A tryptophan in a loop is the most distinctive residue of this site on the SsgA family sporulation/cell division regulator from Nocardioides. The binder is a 125-residue nanobody, and both chains are numbered sequentially, with no antibody scheme.

Target sequence: MDARGRSVELPAGLRYDPLDPWAVEIAFGRTGEEVRWLIGRELLMVGRTDPVGEGDVLVSPSIDERGRASVILELCSPSGRLIAQLSTRELTAFLDRTVAAVPPGTEQVDLDRLVAALVSASE

Starting nanobody: QLQLQESGPGLVKPSETLSLTCTVSGGSVLRVGVLNGWIRQPPGKGLEWIGHIRYRGYTNYNPSLENRVTISVDTSKNQFSLKLSSVTAADTAVYYCARLEILFPFPSRELLVYRGQGTLVTVSS

Predicted complex (target, then binder):
């Protein structure tokens, strides 16, 4: 699976680790010089059909120049803003593999950490 | 700033249904990456997780309670709720609503936890 920016095409890789079930890692750039982002899996899933954002990431449905369904990732970092375009078909195939590994709703929650944080009354 | 506030009766009769509501202010009750749920602390005991609900309605309940628990969301009122059926004296506890936000601010991950003030529910004739 790859992604392309509007004016610059960048190679991109998607990776998912079932031991970190909430996150998808996206890598942009040349081998050895990649910039890596963690993006919520759920954000990518929802963003295929509804514009949705979290912090510095916006995911929205779109159409590429050939009329095929695409997903736009808008990523902001201290060094600038990156806009990448992914094939919806390819993203969906990737996400389906993550669902087979860890179905939504079964992601592990660290209950001990949650309880500890709730005792400390954090915001 | 996001805040949670429990509401509901403080006294429930045995065999009836305990019903609590948590009102969310300063943010949306439902959002991607958010889990809203309930915990309780019986007198003189530790905290016990009850369950949570997240975006798209997925629920996860403590197995020891799952046949009596329902957690639901009302987006029009920006609230989520707990119903615990067939209560006994063992269900007397301070009940807290809680919210967990899993965020991915570049380049890392952040976990934000919010808790209500707690409300005592006594199960008694």
């Amino acid at each position: 699976m790859d992604a392309r920016g509007r004016s610059v095409e960048l190679p991109a890789g998607l990776r998912y680790d079932p031991l970190d079930p909430w996150a998808v890692e996206i890598a942009f750039g040349r081998t050895g010089e990649e910039v890596r982002w963690l993006i919520g899996r759920e954000l990518l899933m929802v963003g295929r059909t509804d514009p949705v954002g979290e912090g510095d990431v916006l995911v929205s449905p779109s159409i590429d120049e050939r009329g095929r369904a695409s997903v736009i990732l808008e990523l902001c970092s201290p060094s600038g803003r990156l806009i990448a375009q992914l094939s919806t078909r390819e993203l969906t195939a990737f996400l389906d593999r993550t669902v087979a590994a860890v179905p939504p709703g079964t992601e592990q929650v660290d209950l001990d950490r949650l309880v500890a944080a709730l005792v400390s009354a954090s915001e | 700033q996001l805040q949670l506030q429990e509401s509901g009766p403080g006294l429930v009769k045995p065999s009836e249904t305990l019903s609590l509501t948590c009102t969310v202010s300063g943010g949306s009750v439902l959002r991607v990456g958010v889990l809203n749920g309930w915990i309780r602390q019986p007198p003189g005991k530790g905290l016990e997780w009850i369950g949570h609900i997240r975006y798209r309605g997925y629920t996860n309940y403590n197995p020891s309670l799952e046949n009596r628990v329902t957690i639901s969301v009302d987006t029009s009122k920006n609230q989520f709720s707990l119903k615990l059926s067939s209560v006994t004296a063992a269900d007397t506890a301070v009940y807290y609503c809680a919210r967990l936000e899993i965020l991915f601010p570049f380049p890392s991950r952040e976990l934000l936890v919010y808790r209500g003030q707690g409300t005592l529910v006594t199960v008694s004739s």

Every structure and outcome here is computed, and none has been confirmed by experiment. Each step makes swaps in the running best, initially the starting nanobody, and only improvements carry forward.

## Step 1: L35W/R54Y

Grafting L35W/R54Y onto the running best loosens its predicted grip. L35 in CDR1 and R54 in CDR2 both rest on target W22, and R54 forms a salt bridge with target E107. The variant has no reliable pose, so crowding by two new rings is only a guess.

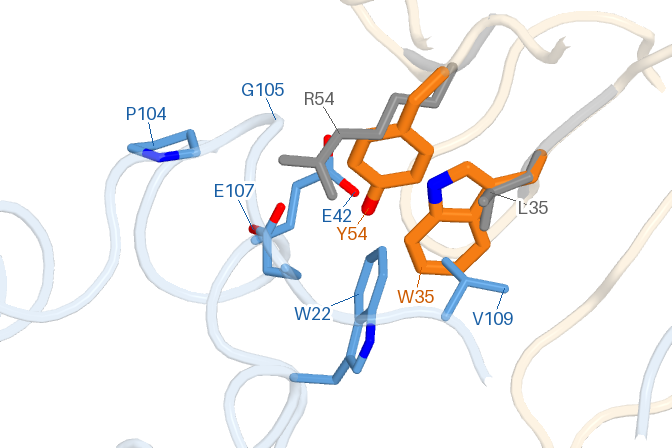
R54Y/L35W laid onto the earlier pose near target W22 and E107, with old side chains gray, new ones orange and target residues blue. Throughout, dashed lines are the polar contacts of just the one model drawn; a bond that most other predictions lack is treated as absent in the text.

## Step 2: G33H/R109N

With G33H/R109N, the binder is expected to bind far less tightly. Beforehand, the backbone of G33 in CDR1 hydrogen-bonds to target E42, and R109 in CDR3 pairs with target D20. Histidine adds bulk and asparagine removes a charge, but the variant cannot be placed confidently, and either could be responsible.

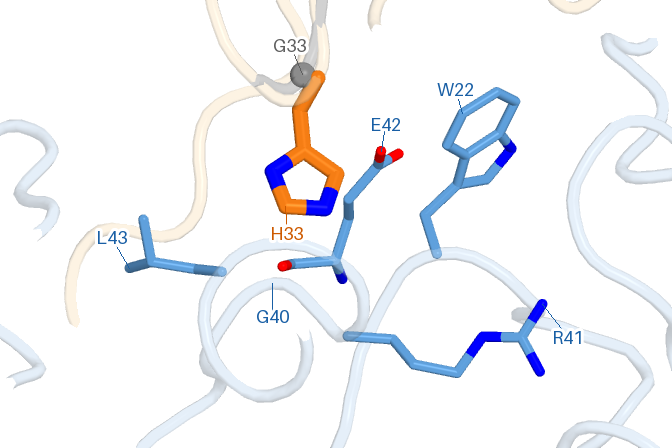
G33H beside target G40, E42 and L43.

## Step 3: F106G/R109K

Following F106G/R109K, the complex shows impaired binding in the model. Lysine keeps the salt bridge to target D20. In CDR3, glycine trades the ring's packing on target V35, W37 and S77 for a backbone hydrogen bond with target L38, plausibly a poor exchange. Binder L111 also leaves target R113.

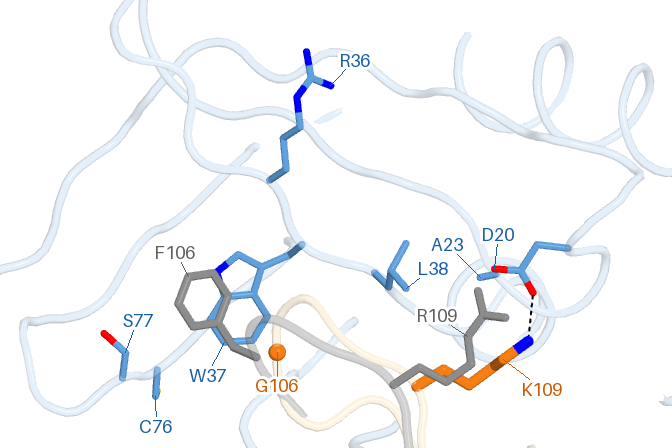
F106G/R109K near target D20, W37, L38 and S77.

## Step 4: R31K/R109L

The predicted outcome of R31K/R109L is a much less stable complex, with no dependable pose. R31 in CDR1 only grazes target E54, and lysine preserves its charge. I suspect the other swap, since a leucine side chain offers target D20 neither a charge nor a hydrogen bond.

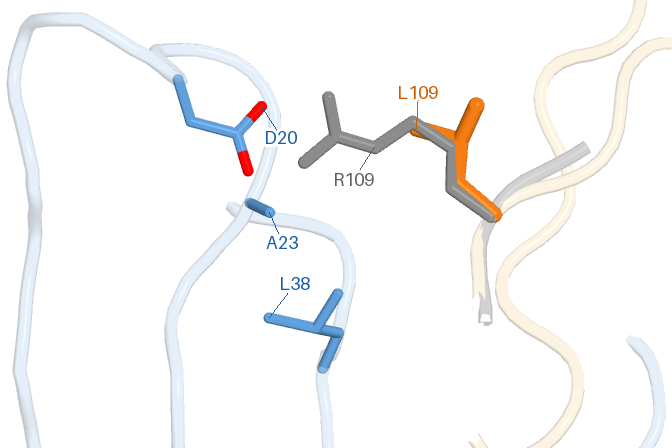
R109L near target D20, A23 and L38.

## Step 5: V113N/Y114M

Variant V113N/Y114M shows a large loss in predicted affinity. In CDR3, V113 sits against the target helix at L114, A117 and L118, while its neighbor Y114 just brushes that last leucine. The new geometry is uncertain, but a polar amide probably suits this greasy surface poorly.

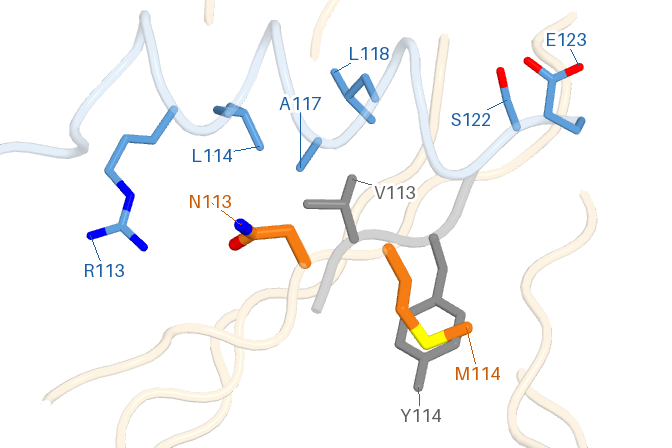
V113N/Y114M beside target L114, A117 and L118.

## Step 6: H52Y/F104N

Putting H52Y/F104N into the running best greatly weakens its modelled hold and leaves the pose unresolved. H52 in CDR2 hardly reaches target V109, whereas F104 in CDR3 covers target W22, A23, L38, I39 and G40. Losing that broad nonpolar contact is the likelier cause.

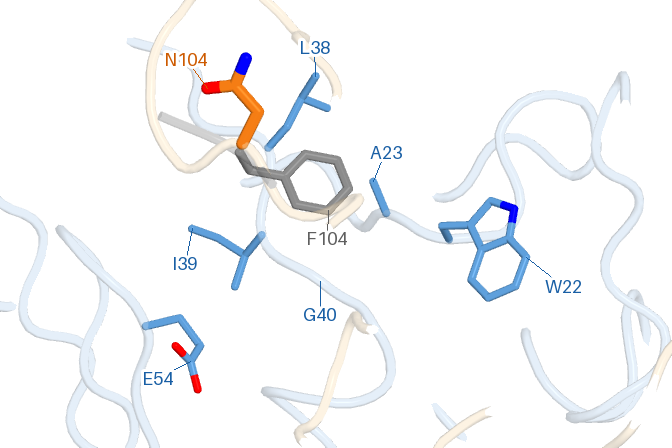
F104N among target W22, A23, L38, I39 and G40.

## Step 7: Y55L/Y58G

With Y55L/Y58G, expect weaker binding. These CDR2 tyrosines lie on separate target patches, Y55 on E42 and V46, and Y58 on P104 and G105. Removing both rings presumably sacrifices packing, though there is no trustworthy pose to check.

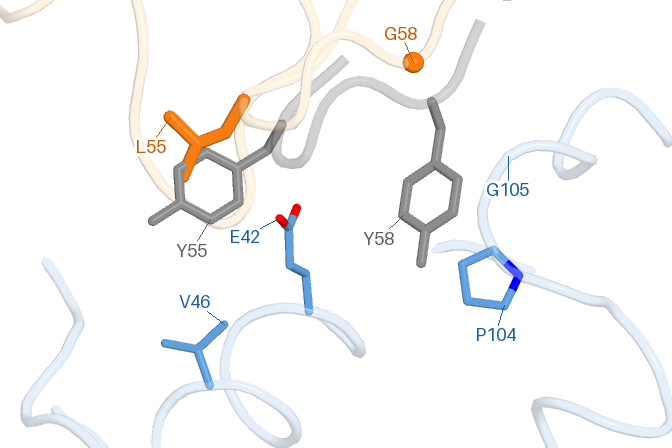
Y55L/Y58G near target E42, V46, P104 and G105.

## Step 8: Y55F/V113Y

After Y55F/V113Y, predicted binding is about the same, so neither swap is kept. F55 retains target V46 but loses E42, and Y113 retains target L114 and A117 but loses L118. Binder Y58 and L111 also release target G105 and R113, respectively. The helix apparently tolerates an aromatic partner.

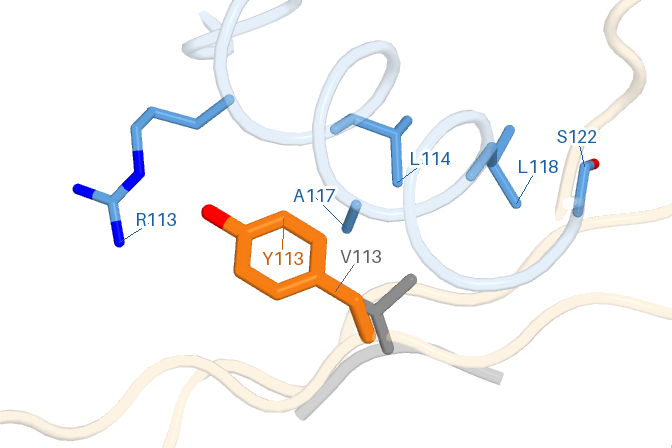
V113Y beside target L114, A117 and L118.

## Step 9: L103K/L112Y

L103K/L112Y leaves the computed stability of the complex essentially unchanged, and the starting design stays. Both swaps fall at the margins of the CDR3 contact: lysine skims target E54 just as leucine does, and neither residue at 112 makes a lasting contact.

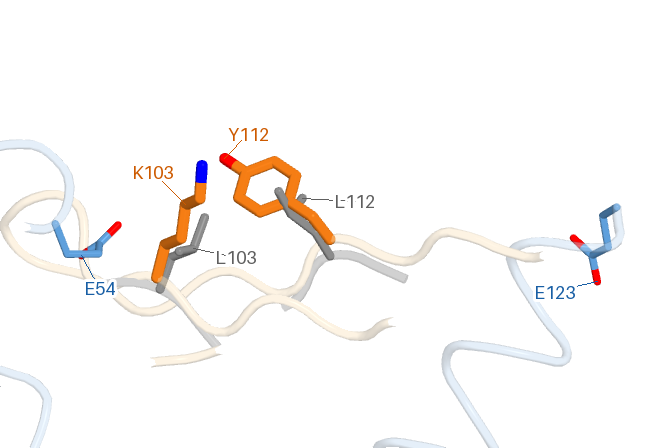
L103K/L112Y with target E54 and E123.

## Step 10: L103K/L112V

Variant L103K/L112V gains predicted affinity and becomes the running best. K103 now settles against target E54, a sensible partner for a positive side chain. Yet only valine versus tyrosine at 112 separates this from step 9, and V112 has no consistent target contact. The contacts don't explain its advantage, though it may influence the loop's shape.

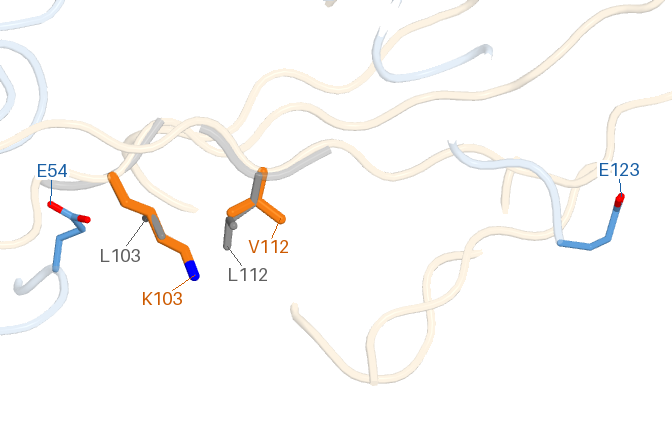
L103K/L112V with target E54 and E123.

## Step 11: I102L/R109T

Adding I102L/R109T improves the modelled grip, and both swaps carry forward. L102 keeps isoleucine's contact with target W22. T109 replaces the salt bridge to target D20 with backbone and side-chain hydrogen bonds, and also leans on W22. A short hydroxyl-bearing residue may fit this loop better than arginine.

Elsewhere, binder F106 gains target E25 and R36, and binder R54 no longer sits close to the like-charged target R41, which could also help.

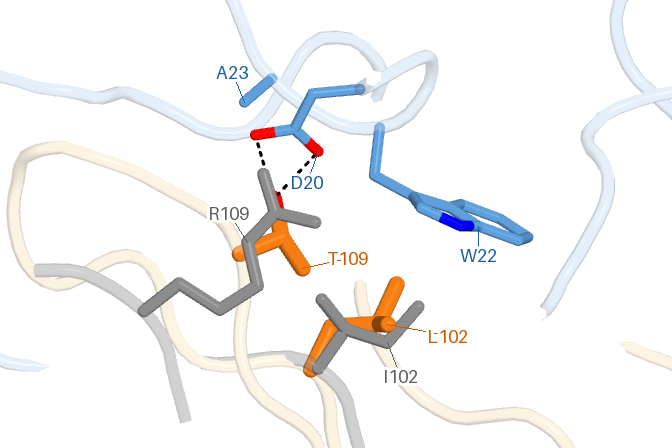
R109T/I102L near target D20, W22 and A23.

## Step 12: F104D/V113I

With F104D/V113I, the binder is expected to bind much more weakly, and no convincing pose emerges. Isoleucine is a modest change opposite target A117 and L118. Aspartate looks more damaging, replacing the ring on target W22, A23 and L38 with a negative charge near target E54.

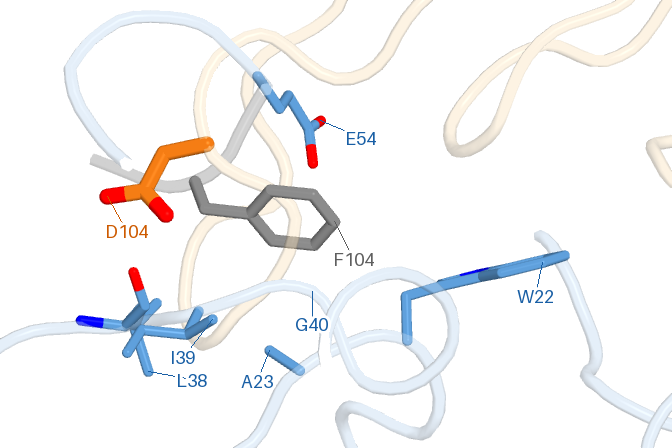
F104D laid onto the earlier pose near target W22, L38 and E54.

## Step 13: F106E/P107W

Following F106E/P107W, modelled binding is severely impaired. F106 lies on target E25 and R36, whereas glutamate merely grazes target L38. Binder position 107 goes from faint contact with target D20 and L38 to packing against R36. Binder T109 loses its backbone bond to target D20, suggesting that CDR3 shifts.

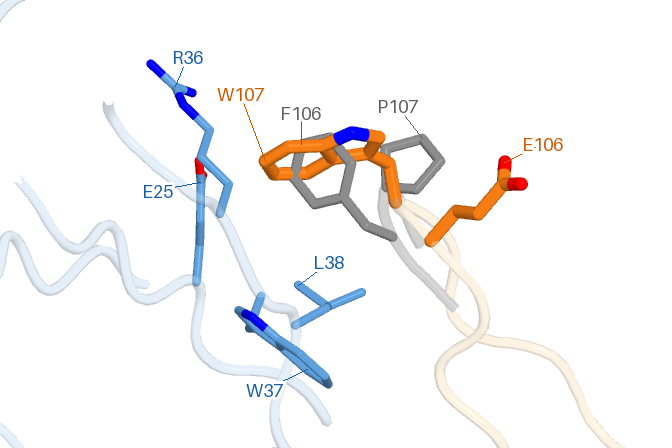
F106E/P107W near target E25, R36 and L38.

## Step 14: R54Y/L102W

R54Y/L102W is predicted to destabilize the complex sharply. Both positions still touch target W22. Y54 gives up salt bridges to target E42 and E107 for a hydrogen bond to E107 and added packing. Binder T109 loses W22 and its backbone bond to target D20, perhaps displaced by the larger rings.

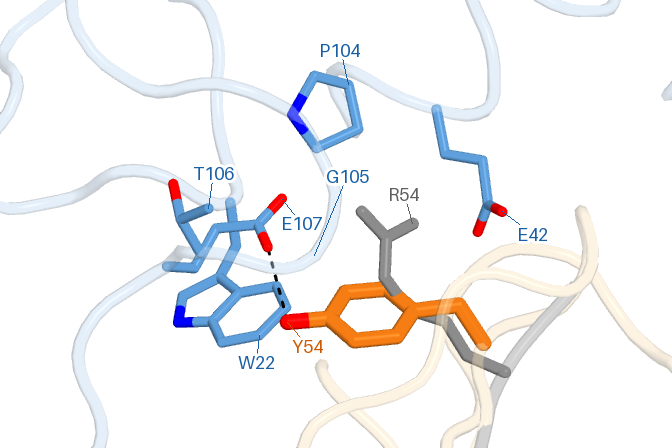
R54Y near target W22, E42, G105 and E107.

## Step 15: G33L/R54Q

Variant G33L/R54Q brings a gain in computed affinity and becomes the running best. L33 keeps the backbone bond to target E42 and adds packing on target G40, L43 and E54, while binder K103 now forms a salt bridge with E54. Q54 loses arginine's salt bridges and scarcely meets the target. The new contacts plausibly outweigh that loss, so bulk at 33 alone is unlikely to explain step 2.

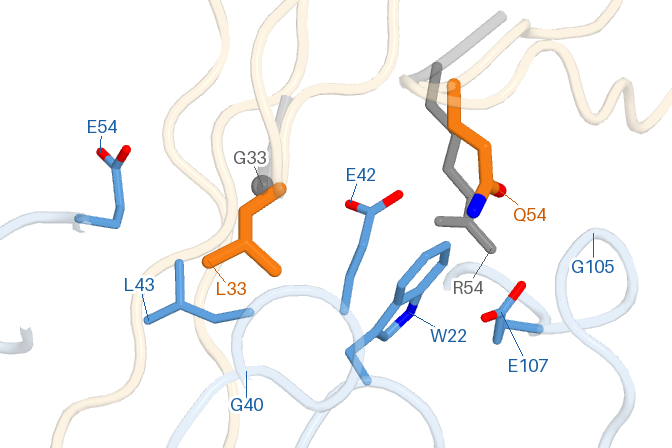
R54Q/G33L near target G40, E42, L43, E54 and E107.

## Step 16: L100F/F104Y

Grafting L100F/F104Y onto the running best greatly loosens its predicted grip. Y104 touches the same target residues as phenylalanine, while CDR3 position 100 keeps target L114 and trades V109 for L118. Binder V32 and L33 lose target L43, and framework L47 loses target L118. An awkwardly buried hydroxyl or a wedging ring could be responsible.

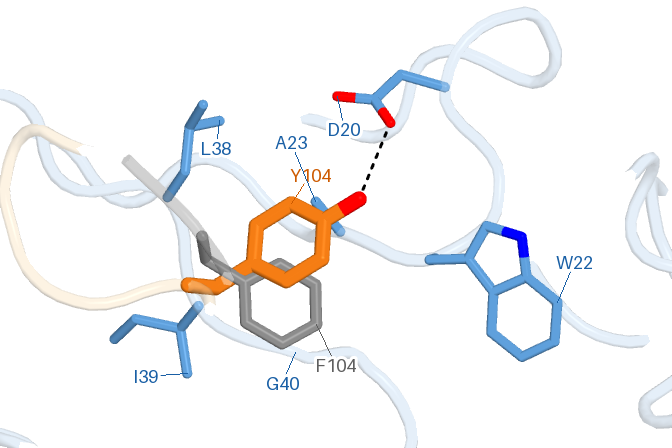
F104Y among target W22, A23, L38, I39 and G40.

## Step 17: L102I/F106L

With L102I/F106L, the binder is expected to bind less tightly. Isoleucine still meets target W22, but L106 holds only target L38, losing E25 and R36. The backbone bond from binder T109 to target D20 also disappears. Leucine probably spans these strands less well than a flat ring.

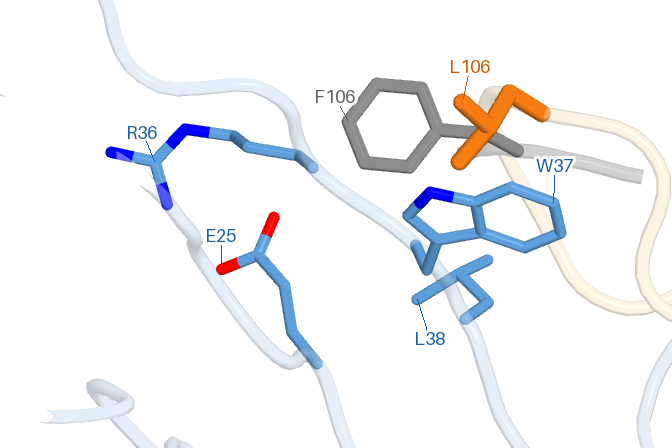
F106L near target E25, R36 and L38.

## The overall best and what the target wants

The best design comes from step 15, carries G33L/R54Q/I102L/L103K/R109T/L112V, and is predicted to bind far better than the start, with a confidently modelled interface.

Final sequence: QLQLQESGPGLVKPSETLSLTCTVSGGSVLRVLVLNGWIRQPPGKGLEWIGHIQYRGYTNYNPSLENRVTISVDTSKNQFSLKLSSVTAADTAVYYCARLELKFPFPSTELVVYRGQGTLVTVSS

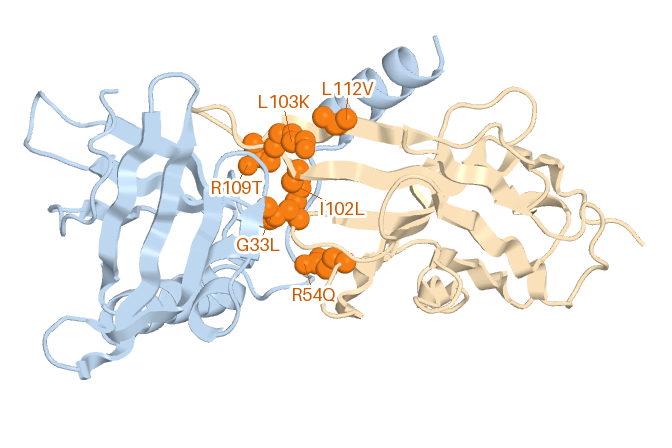
The final complex, with the target pale blue, the binder pale orange and side chains that differ from the start as orange spheres.

The predictions favor moderately sized nonpolar side chains around target W22, supplied by binder L35 and L102, with F104 reaching across to target L38 and F106 lying along the strands. They favor threonine at binder 109 for hydrogen bonding to target D20, lysine at 103 opposite target E54, and leucine at 33 against target L43. The target helix bearing L114 and L118 is covered by hydrophobic binder residues I39, L47, L100 and V113. Valine does better than tyrosine at binder 112, despite lacking a steady contact.

The same predictions argue against replacing either phenylalanine, crowding target W22 with larger rings, or facing the helix with a small polar residue. Salt bridges from binder 54 and 109 appear dispensable when other contacts compensate. Since the swaps come in pairs, treat most of these single-position preferences as inferences.